The target is a carboxypeptidase regulatory-like domain-containing protein from Pirellulaceae.

Target sequence: MAKYGLCLVAVGLLVGCSESGPKIYPVDGKVTIGKKPMNGGFVSFEDPTTGKAAQGVIEEDGSYTVQLPEGSYQVMIEPIEIEVKSKDGMSPPEMKYAQNVPERYMSVDTTDLSAEVGDGSTTFDFQLKR

Starting antibody Fv, numbered sequentially along each chain: VH: QVQLVQSGAEVKKPGASVKVSCKASGYNITNYSMNWVRQAPRQGLEWMGMINLKSGYTRYAQKFKDRVTMTRDTSTSTVYMELSSLRSEDTAVYYCARGYYYGYAEIIDYWGQGTLVTVSS VL: DIVMTQTPLSLSVTPGQPASISCRSSESLFFHKDIHLLYWYLHKPGQPPQLLIYLASKRASGVPDRFSGSGSGTDFTLKISRVEAEDVGVYYCMQMLISPPTFGGGTKVEIK

In silico complex, binder last:
């Protein structure tokens, strides 16, 4: 172990020699709005105590995957923004959301969604209530 | 023409604080983020944190979380990074760098000229 | 944090010859479909870092087509098809898949 470990340190090559740092989990689940799958958008995970954060893309069937270290996460759900042409052709283009996400889920300050990621706890479904 | 102009070099003693400014021009800053990245002598690049310029939301690397504060003043298009309890290891060039979203991915594209902060007794 | 490892640490290249820089991450940088959150920057002497490649393979605005990025999963490569004098500097890869963003240690490219 010592010579193997010294090789890692002396060469400065850590990839493939040993696993270091916290384990990363493939986290998955489904997002629904009411009883319908959310047909796009993003699910964001943020651990306020460690500063670790990552996003997953929500598929048309509401499913998502994201890579996360072990931790306690606040969860936000974000719709896709799309540009809408101005009605009168004279105003700037408007932005609207492609999914009707209740605004309280869109901010770390208002969301009540959470996930405790760890061994045996890597699937989280989120049912958004209107 | 996007420009990020940073405040001038500073010399500080251990234990002091430094506040670096980054003035943005040539675009509407409220639709973007500002990242702070430093480079110590003969070292690589190290991300310190970011601020969302619309909301004021911040995220800091764990290493700096207890010592760094990022703020913005949208009326002057200026972003600030303050680092407290300085150590000799904090001697570095500090960069502000603009971030924006391309679809669902953030891209850090334009960087300021850098601010040398020297911490010595 | 995701560790980014670059090889080689330095390159000395005859002008007009190709260069290749490897970046390996401690975790897959796959995000969605064929998108990887891997970026390349060039830090020229006396200038701020500049973005070369985003999303592993897309060239940033104004970057010459002699620069190309490729790779997937944990293994990424930046290629310069014909190195020019203006390409001198330190090249960094960076990931943004899991915050905090992290950089590789850099690869210094010189003209011999």
């Amino acid at each position: 172990m010592a010579k193997y470990g010294l090789c890692l340190v002396a060469v400065g090559l850590l990839v493939g020699c040993s696993e270091s740092g916290p384990k990363i989990y493939p986290v998955d689940g489904k997002v629904t709005i009411g009883k319908k799958p959310m047909n796009g958008g993003f699910v964001s995970f943020e651990d306020p105590t460690t500063g670790k954060a990552a996003q997953g893309v929500i598929e048309e069937d509401g499913s998502y995957t994201v890579q996360l270290p072990e931790g306690s996460y606040q969860v936000m759900i974000e719709p896709i923004e799309i540009e809408v042409k101005s009605k009168d052709g004279m105003s700037p283009p408007e932005m609207k959301y492609a999914q009707n996400v209740p605004e309280r889920y869109m901010s770390v300050d208002t969301t009540d969604l959470s996930a405790e990621v760890g061994d045996g706890s890597t699937t989280f479904d989120f049912q958004l209530k209107r | 023409q996007v420009q990020l102009v940073q405040s001038g070099a500073e010399v500080k003693k251990p234990g002091a604080s430094v506040k670096v400014s980054c003035k943005a021009s040539g675009y509407n800053i409220t639709n973007y983020s500002m990242n702070w990245v430093r480079q110590a002598p003969r070292q690589g690049l190290e991300w310190m944190g970011m601020i969302n310029l619309k909301s004021g939301y911040t995220r800091y690397a764990q290493k700096f979380k207890d010592r760094v504060t990022m703020t913005r003043d949208t009326s002057t298009s200026t972003v600030y990074m303050e680092l407290s309890s300085l150590r000799s290891e904090d001697t570095a060039v500090y960069y502000c760098a603009r971030g924006y979203y391309y679809g669902y991915a953030e891209i850090i594209d334009y960087w300021g000229q850098g601010t040398l902060v020297t911490v010595s007794s | 944090d995701i560790v980014m490892t670059q090889t080689p640490l330095s390159l000395s290249v005859t002008p007009g010859q190709p260069a290749s820089i490897s970046c390996r991450s401690s975790e897959s940088l796959f995000f969605h479909k064929d998108i990887h959150l891997l970026y390349w920057y060039l830090h020229k002497p006396g200038q701020p870092p500049q973005l070369l490649i985003y999303l592993a393979s897309k060239r940033a605005s104004g970057v010459p087509d002699r620069f190309s990025g490729s790779g997937s999963g944990t293994d990424f490569t930046l290629k310069i098809s014909r190195v020019e004098a203006e390409d001198v500097g330190v090249y960094y890869c960076m990931q943004m898949l899991i915050s905090p963003p992290t950089f590789g240690g850099g690869t210094k490219v010189e003209i011999k």

Nothing here is measured experimentally; all structures and effects on binding are a model's predictions.

## Design 1: heavy 59 and light 31

Heavy R to K at position 59, with light F to L at position 31, is strongly disfavored by the calculation relative to the start. Heavy R59 originally rests against target A53, and light F31 against target Q55 and V57. Both replacements are smaller and may cover less surface, but the variant has no reliable predicted structure to confirm this.

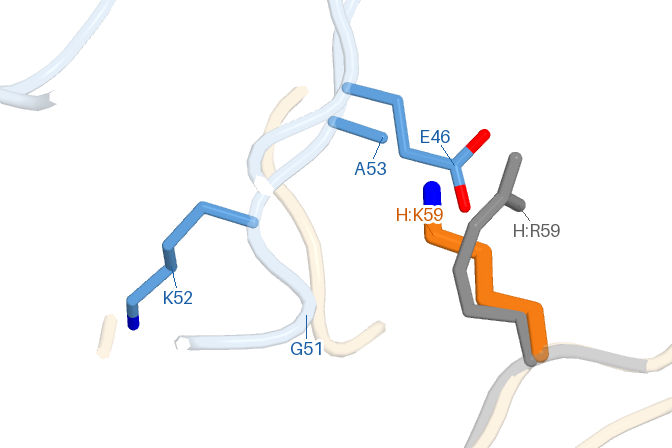
Heavy R to K at position 59, overlaid on the earlier pose, with the old side chain gray, the new orange, and target E46, G51, K52 and A53 blue. Throughout, dashed lines are the polar contacts of just the one model drawn; the discussion ignores those that don't recur across predictions.

## Design 2: heavy 59

The single substitution of heavy R to F at position 59 is disfavored. The ring touches target E46 and G51 as well as A53, but an uncharged aromatic group plausibly suits the acidic E46 less well than arginine does.

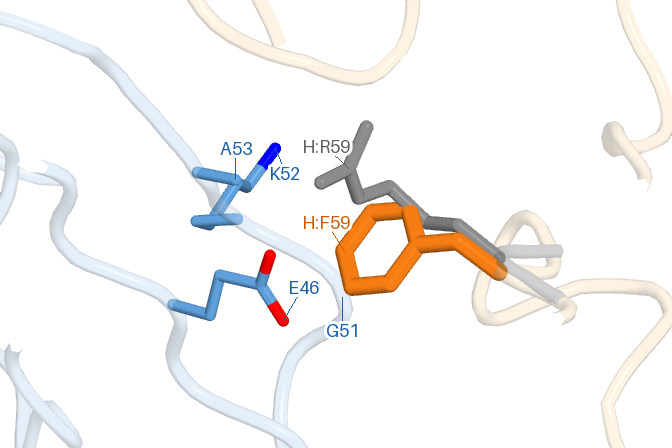
Heavy R to F at position 59, beside target E46, G51, K52 and A53.

## Design 3: light 32 and 97

Two light substitutions, H to Y at position 32 and L to F at position 97, are together heavily disfavored. Light H32 lies against target V57 and hydrogen-bonds to target E59, while light L97 only grazes target A53 and A54. The larger rings may crowd these sites, although the model cannot place this variant with confidence.

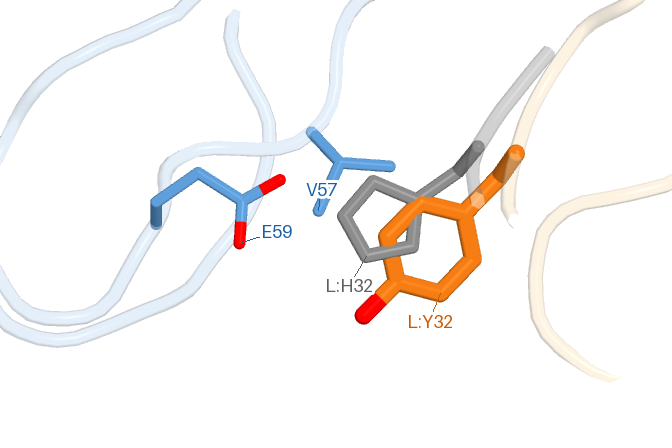
Light H to Y at position 32, with target V57 and E59.

## Design 4: light 98 and 99

With light I to K at position 98 and light S to G at position 99, the design is strongly disfavored. Light I98 nestles against target I24, Q67 and P69, and light S99 shares a backbone hydrogen bond with target A53. No dependable pose emerges for the variant. Lysine may bring charge into a largely nonpolar contact, and glycine may loosen the loop.

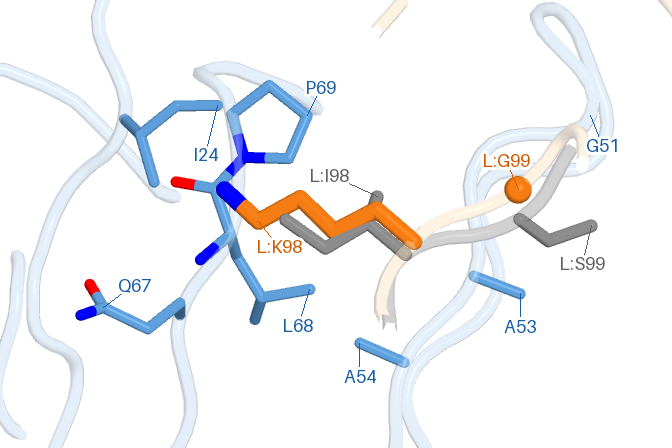
Light I to K at position 98 and S to G at position 99, overlaid on the earlier pose near target I24, A53, Q67 and P69.

## Design 5: heavy 57

Heavy Y to H at position 57 is favored by the calculation and gives the new running best. Histidine keeps both the hydrogen bond to target E46 and the contact with target V108. It gains no new partner, so the compact ring may simply fit this position more comfortably.

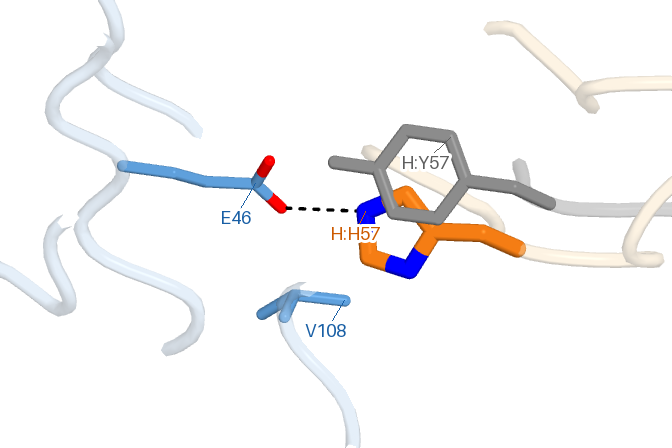
Heavy Y to H at position 57, beside target E46 and V108.

## Design 6: heavy 104

Heavy Y to K at position 104 is neither favored nor disfavored, and is not kept. Lysine preserves the contact with target F42 and also reaches target V57, suggesting that its hydrocarbon stem can stand in for the ring.

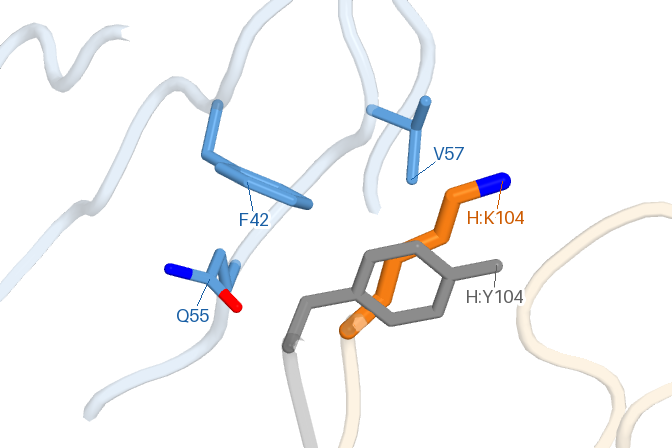
Heavy Y to K at position 104, with target F42, Q55 and V57.

## Design 7: heavy 31 and 55

Heavy N to G at position 31 and heavy S to N at position 55 leave the prediction essentially unchanged, and neither is retained. These positions have no steady contact with the target before or after. Elsewhere, heavy Y104 gains a contact with target V57, without evident benefit.

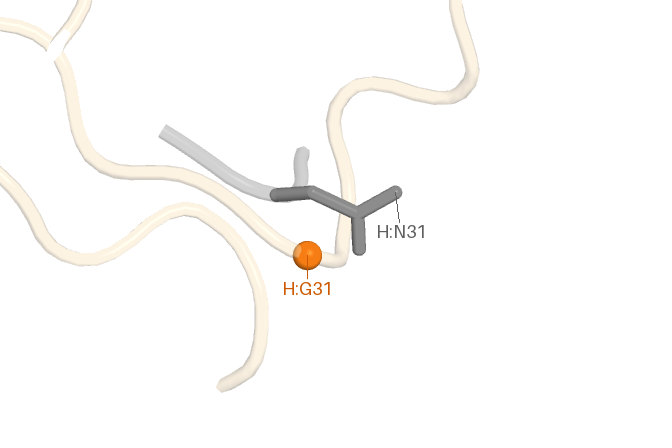
Heavy N to G at position 31, with no target residue close enough to draw.

## Design 8: heavy 57 and light 99

Combining heavy H to R at position 57 with light S to T at position 99 is strongly disfavored. Arginine trades the hydrogen bond to target E46 for one to target S107 and a salt bridge with target D109, while heavy R59 loses its packing against target E46. Threonine keeps the backbone bond to target A53 but lacks serine's hydrogen bond to the target G51 backbone. Losses at either site could outweigh the new salt bridge.

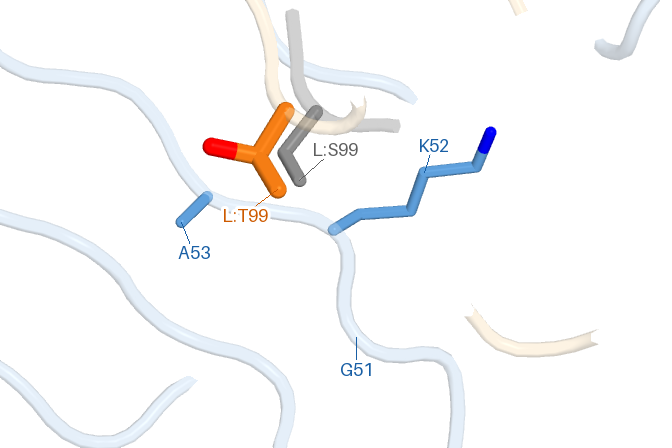
Light S to T at position 99, beside target G51, K52 and A53.

## Design 9: heavy 55 and 57

Heavy S to D at position 55, paired with heavy H to Y at position 57, is disfavored by a wide margin, and its pose is uncertain. The reversion removes the preferred partner of target E46 and V108. Heavy S55 has no lasting contact, but aspartate there might add unwelcome negative charge near an acidic surface.

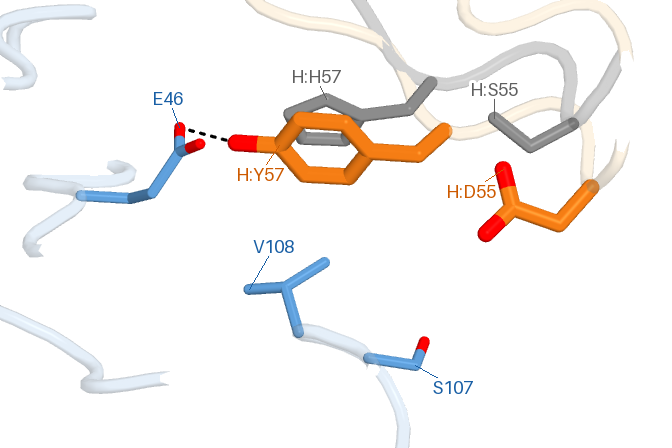
Heavy S to D at position 55 and H to Y at position 57, with target E46, S107 and V108.

## Design 10: heavy 104 and light 31

Heavy Y to K at position 104, with light F to Y at position 31, is favored, and both join heavy H57 in the running best. Lysine still lies against target F42, and now forms a salt bridge with target E78 and a backbone hydrogen bond to target Q55. Light Y31 keeps the ring contacts with target Q55 and V57 and adds a hydrogen bond to that glutamine. Since the lysine alone is neutral in design 6, the gain appears to need the tyrosine, acting either alone or together with it.

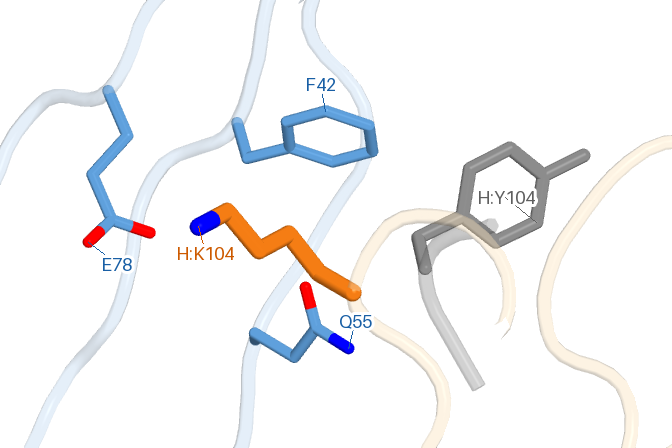
Heavy Y to K at position 104, with target F42, Q55 and E78.

## Design 11: heavy 105 and light 32

When heavy A to Y at position 105 accompanies light H to M at position 32, the calculation strongly disfavors the result. Heavy A105 only brushes target Q55, and there may be no room for a ring. Methionine cannot reproduce histidine's hydrogen bond to target E59. Without a trustworthy pose, both explanations remain tentative.

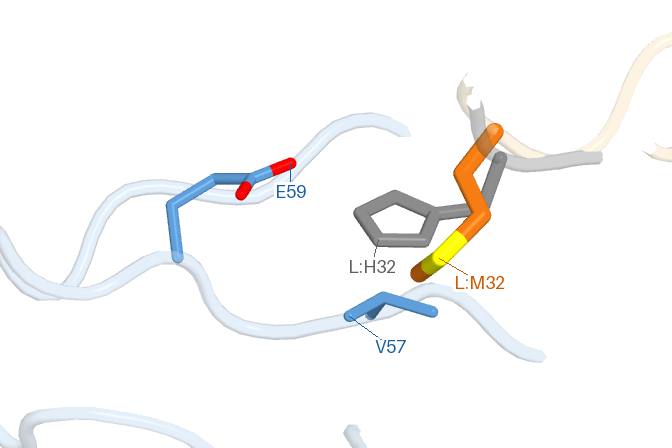
Light H to M at position 32, overlaid on the earlier pose beside target V57 and E59.

## Design 12: heavy 33 and 104

Heavy S to Y at position 33 and heavy K to Y at position 104 are jointly disfavored by a large margin. Heavy Y104 touches target F42 and V57 but gives up the salt bridge with target E78 and the backbone bond to target Q55. Those losses may matter, though heavy position 33, which has no steady target contact in either form, could act indirectly.

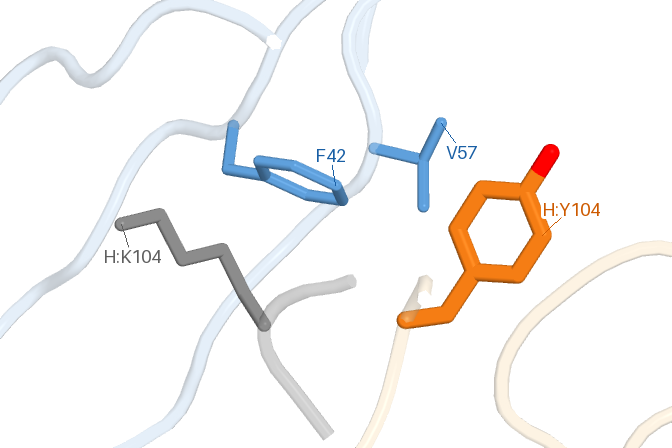
Heavy K to Y at position 104, with the old binder overlaid on the new pose near target F42 and V57.

## Design 13: heavy 55 and light 32

Heavy S to N at position 55, with light H to Y at position 32, is strongly disfavored. Of the original residues, only light H32 engages the target, at V57 and E59. The variant cannot be reliably positioned, so its contacts offer no explanation.

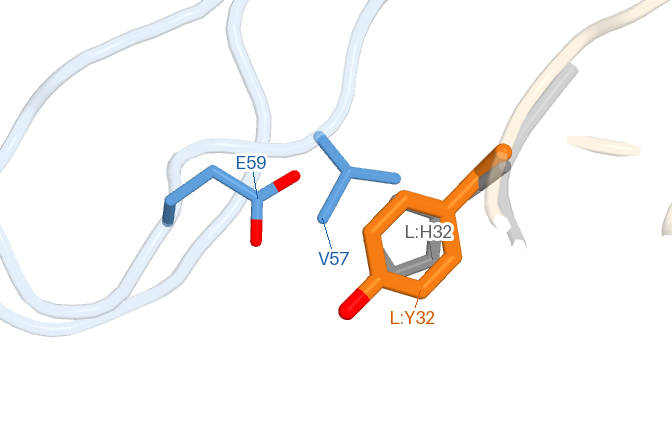
Light H to Y at position 32, overlaid on the earlier pose with target V57 and E59.

## Design 14: heavy 33 and light 32

Pairing heavy S to Y at position 33 with light H to Y at position 32 is heavily disfavored. Light Y32 retains the contact with target V57 and the hydrogen bond to target E59, while heavy Y33 finds no steady partner. Despite some new contacts elsewhere, heavy H57 loses its packing against target E46, and heavy K104 loses its backbone bond to target Q55 and its packing against target E78. The added bulk may therefore disturb the wider interface.

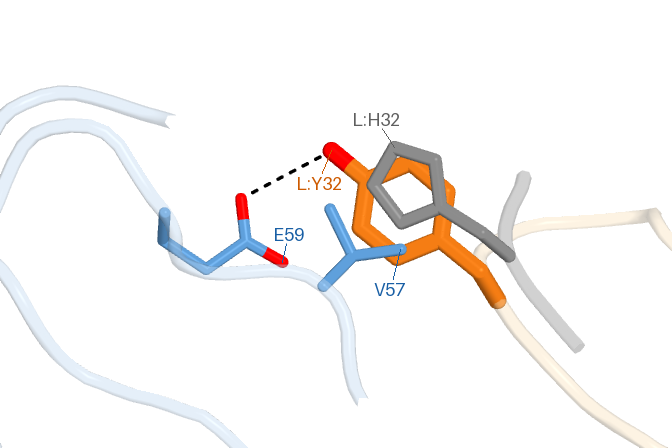
Light H to Y at position 32, beside target V57 and E59.

## Design 15: heavy 55

On its own, heavy S to N at position 55 is strongly disfavored. Neither residue consistently touches the target, yet the pose shifts, for reasons the contacts do not reveal. The neutral pair in design 7 includes this substitution, so its effect seems to depend on the rest of the sequence.

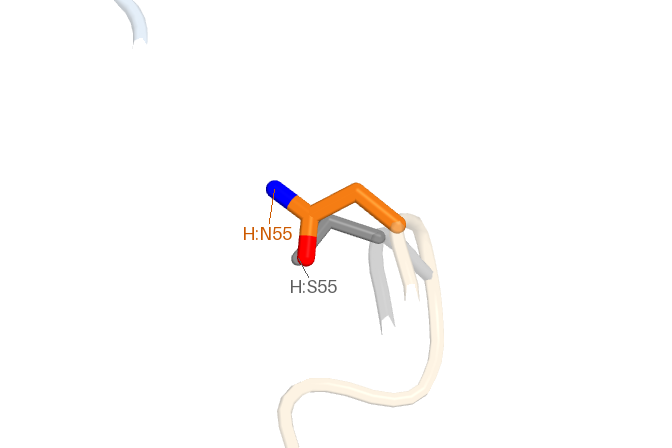
Heavy S to N at position 55, with no target residue close enough to draw.

## Design 16: heavy 33 and 55

Heavy S to Y at position 33, with heavy S to N at position 55, is strongly disfavored by the calculation. Heavy Y33 makes no steady contact, and heavy N55 merely skims target S107. Heavy K104 loses its interactions with target Q55 and E78, which suggests an indirect cost through loop geometry.

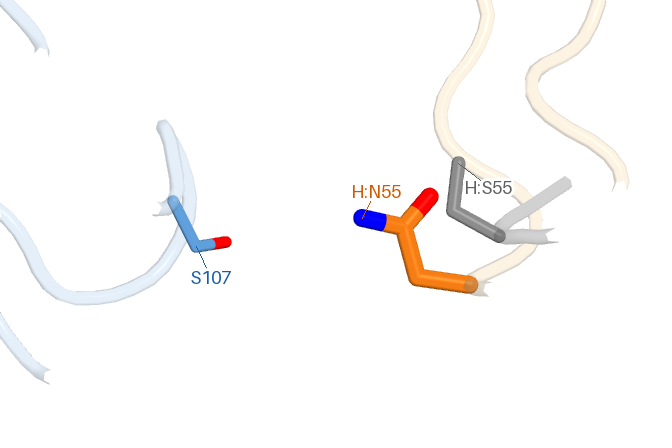
Heavy S to N at position 55, near target S107.

## Design 17: light 101

Light P to H at position 101 is disfavored. Neither residue has a persistent target contact to explain this; proline may help shape the loop that presents light I98 and S99.

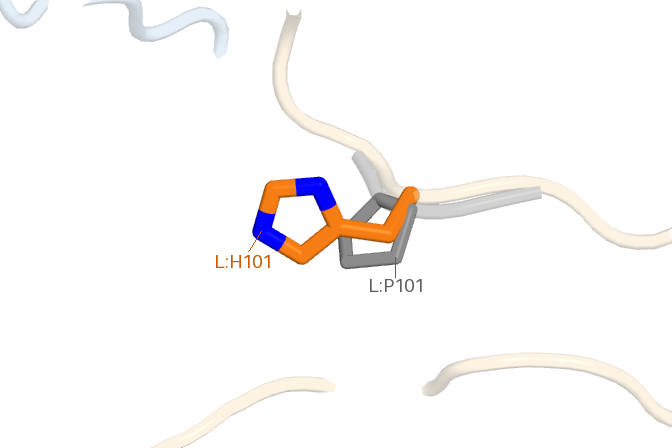
Light P to H at position 101, with no target residue close enough to draw.

## What the predictions favor

The overall best is design 10, which the calculation strongly favors over the start. It carries heavy Y to H at position 57, heavy Y to K at position 104 and light F to Y at position 31.

Final sequence: VH: QVQLVQSGAEVKKPGASVKVSCKASGYNITNYSMNWVRQAPRQGLEWMGMINLKSGHTRYAQKFKDRVTMTRDTSTSTVYMELSSLRSEDTAVYYCARGYYYGKAEIIDYWGQGTLVTVSS VL: DIVMTQTPLSLSVTPGQPASISCRSSESLFYHKDIHLLYWYLHKPGQPPQLLIYLASKRASGVPDRFSGSGSGTDFTLKISRVEAEDVGVYYCMQMLISPPTFGGGTKVEIK

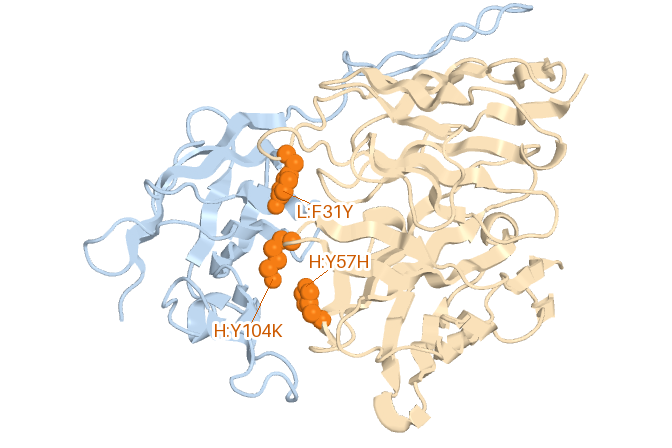
The final complex, with the target pale blue, the binder pale orange and the side chains that differ from the start as orange spheres.

The predictions favor a binder that meets the target's glutamates with basic or hydrogen-bonding side chains that also cover neighboring nonpolar residues. Heavy H57 and R59 do this at target E46, heavy K104 at target E78 and F42, and light H32 at target E59 and V57. Alongside heavy K104, a hydrogen-bonding aromatic ring at light position 31 suits target Q55 and V57. Nonpolar light I98 covers target I24, and small, polar light S99 bonds to the target backbone at G51 and A53.

The predictions argue against phenylalanine at heavy position 59 and, in the final background, asparagine at heavy position 55 or histidine at light position 101, although the last two make little or no target contact. Replacing light H32, I98 or S99, or placing tyrosine at heavy position 33, is also disfavored whenever tried, but that evidence comes only from paired substitutions.